Target, a bacterial HigA family antidote protein: MLPKHREPSHPGEILQDILEGAEITQQEAADRMGMPFQRVNSIVRRRRGVTADTALLLSALTKTTPEFWLNVQSTWDLWHALRARGGKVPRIRAIA

Starting nanobody: EVQLVESGGGLVQAGGSLRLSCVASGITISGDVMAWYRQPPGNERDWVATIYEGNAAYADSVKGRFTVSRDNAKNTLYLQMNSLEPEDTATYYCWDYGAKIWGQGTLVTVSS

In silico complex, binder last:
């Protein structure tokens, strides 16, 4: 369910909390996942979303599931898509 | 009215256990990423654990001692705390990432 008046959390917020709690730097996370530091940093700073491939890597790193990350990302994406439409669901004649 | 209400805090001896509850009303938490945070006296709020569905991540300081879980039928988030240490003394807060709301907190005091 979309929040009516609040932007949901970006996956980067959750990633930052997890890395800080695990006492792992963004550089070490990047090294373990085989991705550039700038990609991890961009996710943490909310400049890049989590793709399916990134979700696989994040889930392996954090002992979560890819669905964990993808669902957080999808909530963010859906909220922004709805906001771009003025908060209104598209009016389309549905199939029977 | 949307709110999260923590309970189960109290005074416990080192080595003991407590189970905290966070009951949500006005929202359903079963689709949300949920977290526990704690604020030690005189310090900033620290992340403890995050859960989505049946998958959880934990701060290093609590791994192996704390377990987060949820009961969707009761719209409740739990934190089972075992082998408590004096440094676990804090006010514990429930956080809903989806709704971006905090609970009011429940105080846990661990004495030696």
């Amino acid at each position: 369910m979309l929040p009516k008046h609040r932007e949901p959390s970006h996956p980067g917020e959750i990633l930052q909390d997890i890395l800080e709690g695990a006492e792992i730097t963004q550089q070490e996370a990047a090294d373990r996942m085989g991705m550039p530091f700038q990609r991890v940093n961009s996710i943490v700073r909310r400049r890049r979303g989590v793709t399916a491939d990134t979700a696989l890597l994040l889930s392996a790193l954090t002992k979560t599931t890819p669905e964990f990350w993808l669902n957080v990302q999808s909530t963010w994406d859906l909220w922004h898509a709805l906001r771009a439409r003025g908060g209104k669901v598209p009016r389309i004649r549905a199939i029977a | 009215e949307v709110q999260l209400v923590e309970s189960g805090g109290g005074l416990v001896q080192a080595g003991g256990s407590l189970r905290l509850s966070c009951v949500a009303s006005g929202i359903t938490i079963s689709g949300d990423v949920m977290a526990w945070y704690r604020q030690p006296p005189g310090n900033e709020r620290d992340w403890v654990a995050t859960i989505y569905e049946g998958n959880a991540a934990y701060a290093d300081s609590v791994k192996g001692r704390f377990t987060v879980s949820r009961d969707n039928a009761k719209n409740t988030l739990y934190l089972q705390m075992n082998s408590l240490e004096p440094e676990d003394t804090a006010t514990y807060y429930c956080w809903d990432y989806g709704a971006k709301i905090w609970g009011q907190g429940t105080l846990v005091t661990v004495s030696s």

The site lay on the target's helices around I14–G21 and F68–N71 and on neighbouring loops. With both chains numbered sequentially, the nanobody's Y37 and Y97 hydrogen-bonded to target D17, its V33, W47 and A57 covered target I14 and I18, and its Y52 and N55 met target T65, F68 and N71. All structures and effects on binding here are a model's predictions, not measurements. Each variant was compared with the template, the best design up to that point.

The first variant combined I51L and A57T in CDR2 with A99Y in CDR3. A57 had rested against target I18, while I51 and A99 only grazed target F68 and R6. The predicted effect was negative. The model could not place the nanobody with confidence, leaving no contacts to explain why.

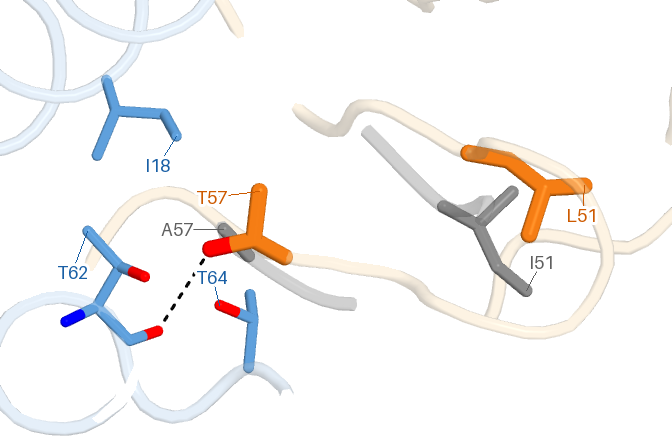
A57T and I51L near target I18, T62 and T64, with old side chains gray, new ones orange and target residues blue. These views use one predicted model apiece and draw its polar contacts as dashes; the text follows the consensus of the predictions, so the two can differ.

Y97Q replaced the CDR3 tyrosine that lay against target S9 and hydrogen-bonded to both S9 and D17. Predicted affinity was essentially unchanged, and the template stayed. The glutamine bonded to target E13 instead, perhaps offsetting the lost contacts, which included some with target D17, I18 and T65 elsewhere.

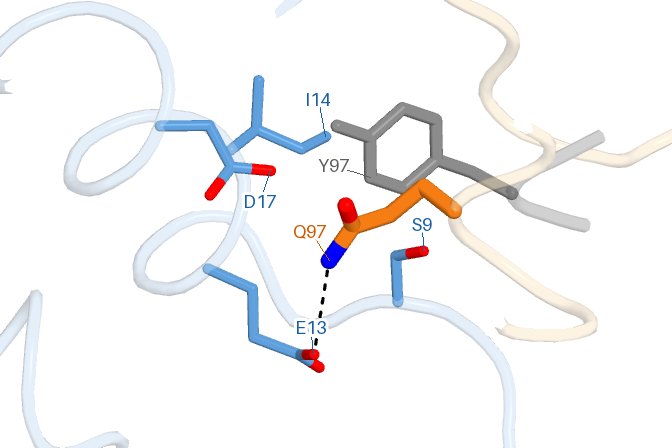
Y97Q with target S9, E13, I14 and D17.

T28D in CDR1 came with N55E in CDR2. T28 had no steady partner, whereas N55 touched and hydrogen-bonded to target T65. Predicted affinity rose, and both mutations entered the template. The backbone of D28 bonded to target K4 and R6, and E55 lay against target T65 and F68. An acidic residue plausibly suited the target's basic N-terminal stretch, though this variant could not separate the two mutations.

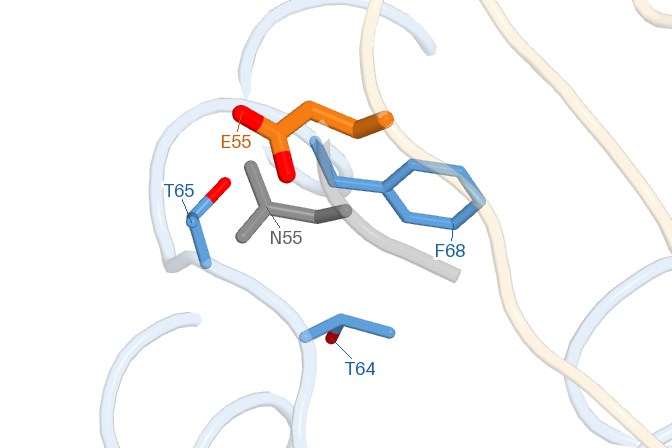
N55E with target T64, T65 and F68.

Next came I27T and Y52P. I27 in CDR1 made no lasting contact; Y52 in CDR2 now covered target N71 and V72 and hydrogen-bonded to T75. The predicted effect was strongly negative. T27 bonded to target R6 and P52 touched target F68 and V72, but binder D28, S30 and D32 all lost their hold on target K4. Proline may have reshaped CDR2, or T27 may have shifted CDR1.

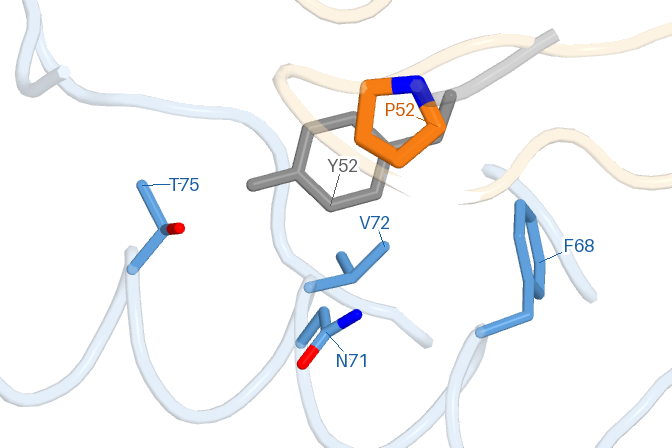
Y52P with target F68, N71, V72 and T75.

V33A shortened a CDR1 side chain that sat against target S9 and I14. Predicted affinity fell. Alanine kept I14 but lost S9, and the three CDR1 links to target K4 disappeared again. A lone methyl group probably offered too little to steady the loop here.

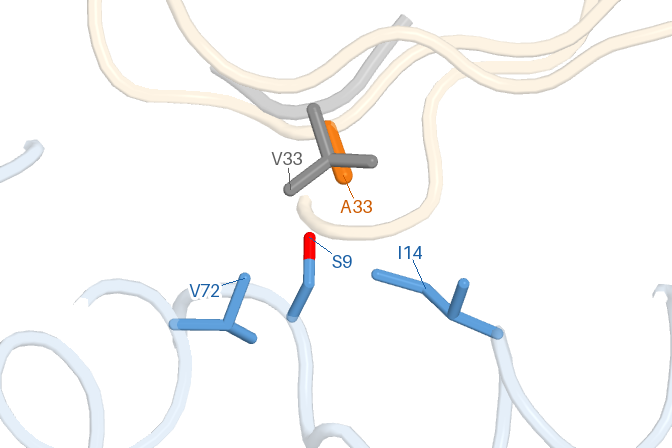
V33A with target S9, I14 and V72.

D28N and V33I altered two CDR1 residues, the aspartate whose backbone bonded to target K4 and R6 and the valine against target S9 and I14. Predicted affinity was far lower, and no reliable binding pose emerged. Removing a negative charge beside basic residues could have contributed, as could the added bulk.

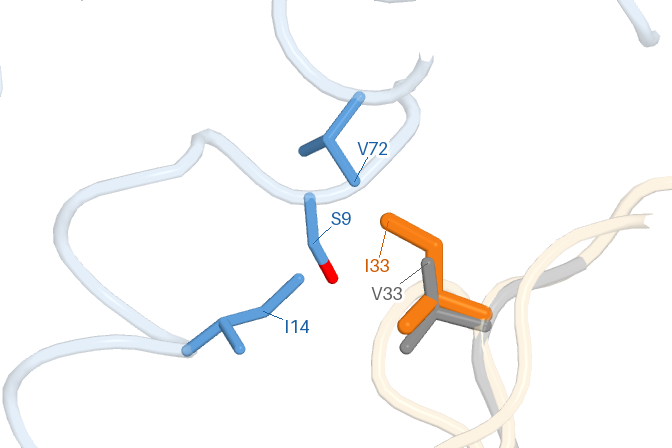
V33I with target S9, I14 and V72.

I29E, S30R and V33L also fell within CDR1. I29 had brushed target K4, the backbone of S30 had bonded to it, and V33 had touched target S9 and I14. The predicted effect was negative. E29 bonded to target H5, but R30 found no stable partner, L33 kept only I14, and binder D28 and D32 let go of K4. Arginine may have been unwelcome beside that lysine, although it was not tested alone.

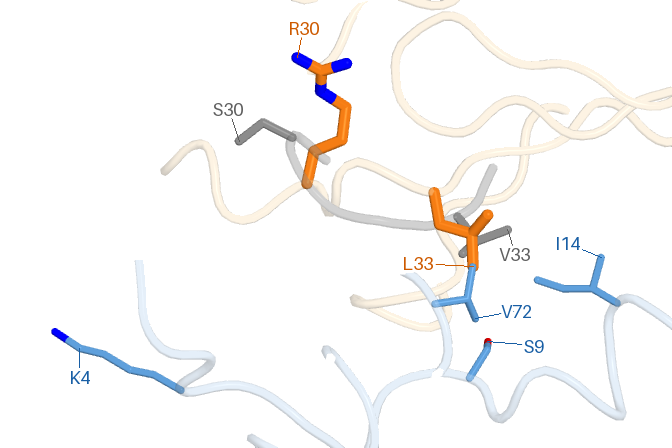
V33L and S30R with target K4, S9, I14 and V72.

Y52H and E53L in CDR2 accompanied A99T in CDR3. Y52 had contacted target N71, V72 and T75, E53 had no regular contact, and A99 leaned on target R6. Predicted affinity came out lower. H52 preserved the tyrosine's contacts and added target F68, L53 reached target N71, and T99 stayed on R6. CDR1 lost its links to target K4, however, which may have outweighed these additions.

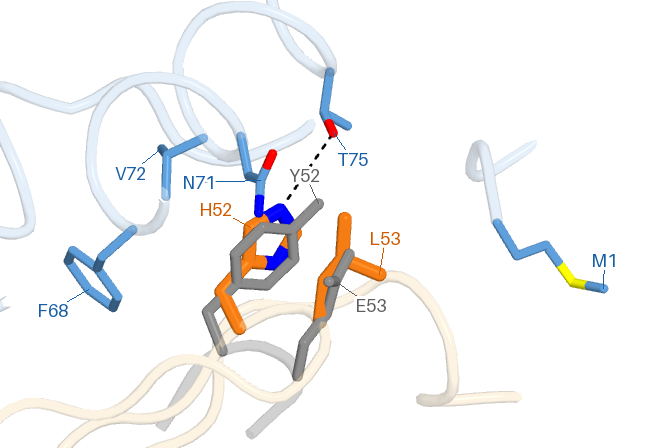
Y52H and E53L with target F68, N71, V72 and T75.

V33I was then tried alone, enlarging the valine next to target S9 and I14. Its predicted effect was negative. Isoleucine kept I14 and reached target V72 but gave up S9, as alanine and leucine had. Contact with that serine seemed to matter more than extra hydrophobic bulk. The decline was smaller than with D28N included, suggesting that the aspartate was useful.

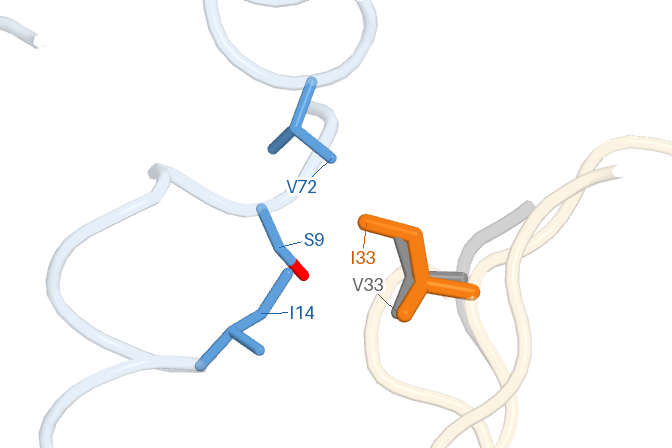
V33I with target S9, I14 and V72.

Y52F and G54T in CDR2 were joined by G98S in CDR3. Y52 had lain on target N71 and V72 with a hydrogen bond to T75, G54 had no steady contact, and G98 skimmed target R6, E7 and S9. The predicted effect was positive, and all three were carried forward. F52 traded T75 for target F68, while T54 remained without a partner. S98 bonded to target R6 and the backbone of E7 and touched P8. Both the aromatic packing and the serine's bonds were plausible sources of the gain.

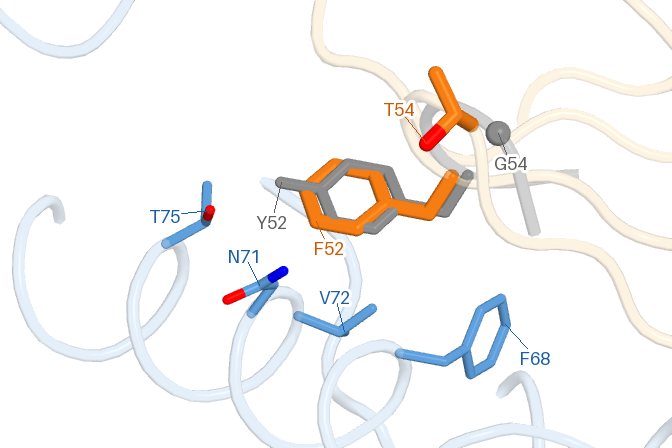
Y52F and G54T with target F68, N71, V72 and T75.

D28E and Y97F followed. The backbone of D28 had bonded to target K4 and R6, while Y97 now spanned target S9, E13, I14 and D17, hydrogen-bonding to the last. Predicted affinity dropped sharply. E28 retained the backbone bonds, but F97 lost S9 and the bond to D17. A ring without its hydroxyl may have suited this acidic patch poorly, where polar glutamine had been tolerated, though D28E could not be cleared.

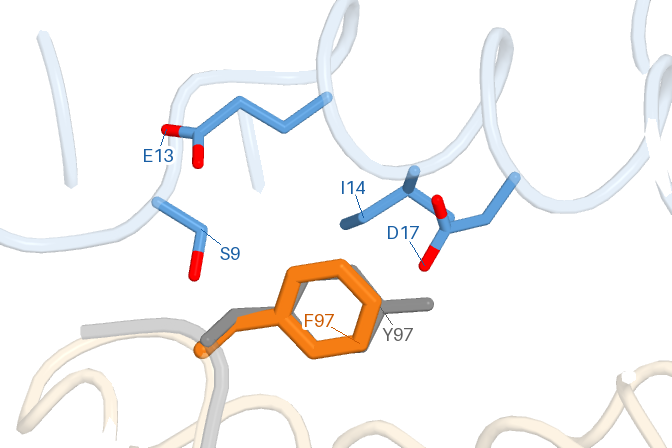
Y97F with target S9, E13, I14 and D17.

A57Q lengthened a CDR2 residue that by now only brushed target I18 and T64. The predicted effect was negative and large. Glutamine pressed against target I18, T62 and T64 and bonded to the backbone of T62, while binder V33 lost target V72 and binder S98 lost target E7. The longer side chain probably nudged the nanobody out of position.

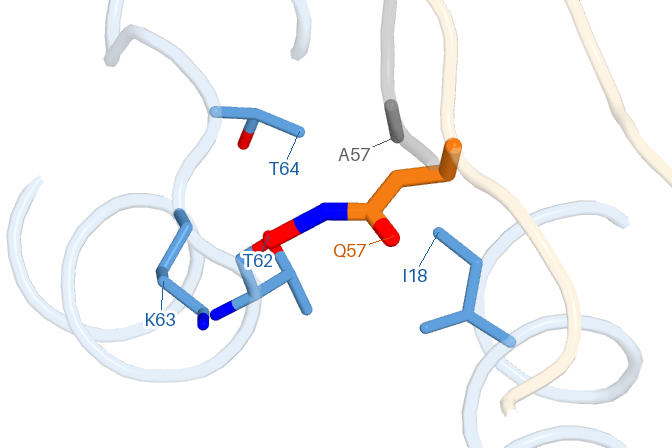
A57Q with target I18, T62, K63 and T64.

E55N restored the original CDR2 residue in place of a glutamate that bonded to target T65 and touched T65 and F68. The predicted effect was neutral, so the template kept E55. Asparagine maintained the hydrogen bond and the F68 contact. Charge seemed unimportant here, which pointed to T28D as the likelier source of the earlier gain.

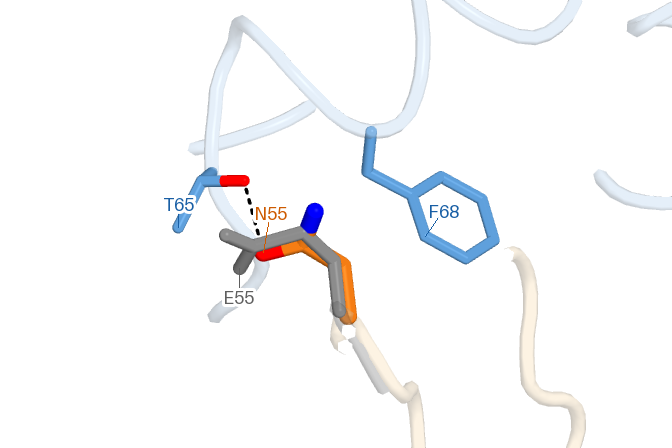
E55N with target T65 and F68.

F52W, Y97K and S98Y changed three contact residues at once. F52 had covered target F68, N71 and V72, Y97 had lain across target S9, E13, I14 and D17, and S98 had engaged target R6, E7 and P8. Predicted affinity was much lower. With no dependable pose, crowding by the two larger rings remained only a guess.

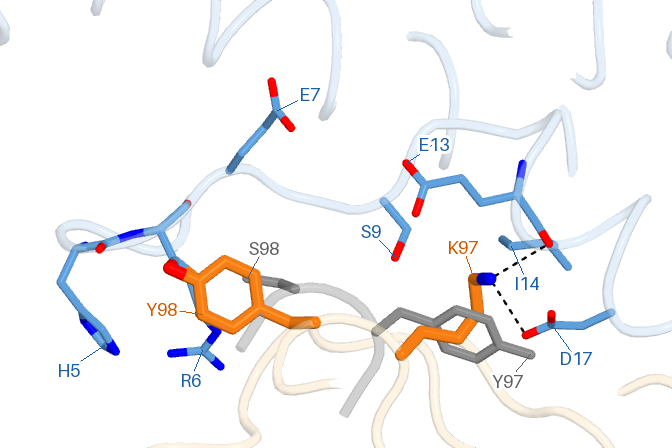
S98Y and Y97K with target H5, R6, E7, S9, E13, I14 and D17.

V33S put a small polar residue in CDR1 where valine now touched target I14 and V72. Predicted affinity was higher, and this variant became the template. Serine hydrogen-bonded to target S9, and binder T50 picked up the packing on I14. The hydroxyl apparently secured the partner that alanine, leucine and isoleucine had each lost.

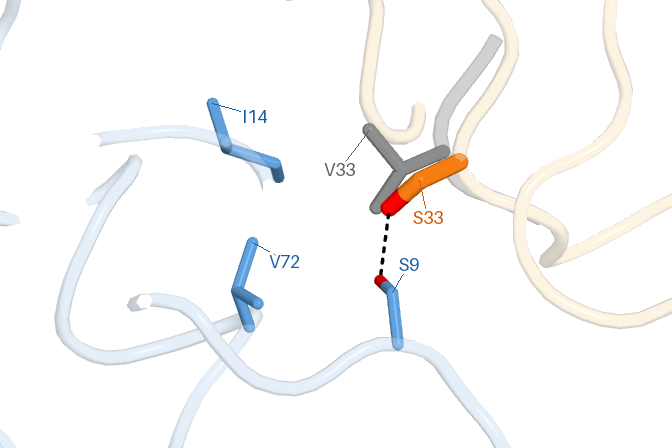
V33S with target S9, I14 and V72.

A99R replaced a CDR3 alanine that lightly touched target R6. The predicted effect was strongly negative, and the mutation was dropped. R99 lay against R6, bringing two positive charges together, and binder D28, S30 and D32 lost their links to target K4. Repulsion probably displaced the target's basic N-terminal stretch.

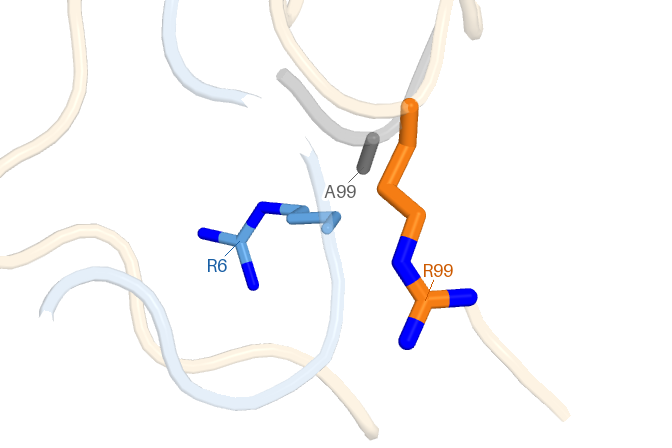
A99R with target R6.

The best design overall carried T28D, V33S, Y52F, G54T, N55E and G98S. Its modelled interface was confident and its predicted affinity far higher than at the start.

Final nanobody: EVQLVESGGGLVQAGGSLRLSCVASGIDISGDSMAWYRQPPGNERDWVATIFETEAAYADSVKGRFTVSRDNAKNTLYLQMNSLEPEDTATYYCWDYSAKIWGQGTLVTVSS

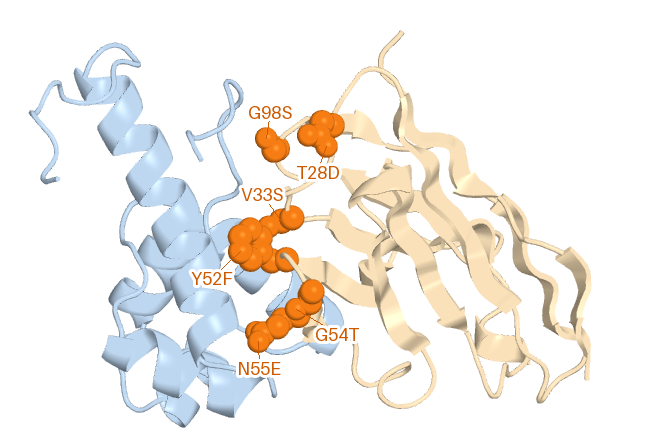
The whole final complex, with the target pale blue, the binder pale orange and side chains that differ from the start as orange spheres.

The predictions favored an acidic CDR1 facing target K4 and R6, with backbone bonds from binder D28 and S30 and salt bridges from D32. Loss of the K4 links recurred among variants with lower predicted affinity. Small hydroxyl side chains suited the adjoining loop, with binder S33 bonding to target S9 and binder S98 to target R6 and E7.

On the helices, the favored design presented Y37 and Y97 to target D17, W47 and T50 to target I18 and I14, and the F52 ring to target F68, N71 and V72. Binder position 55 accepted either glutamate or asparagine as a partner for target T65. At the edges, binder D60 and K100 formed salt bridges with target K63 and E13, though neither was varied.

The predictions argued against positive charge at binder position 99, a long side chain at 57, and alanine or larger aliphatic residues at 33. Less certainly, because other mutations came with them, they also disfavored removing the charge at 28 or the hydroxyl from Y97.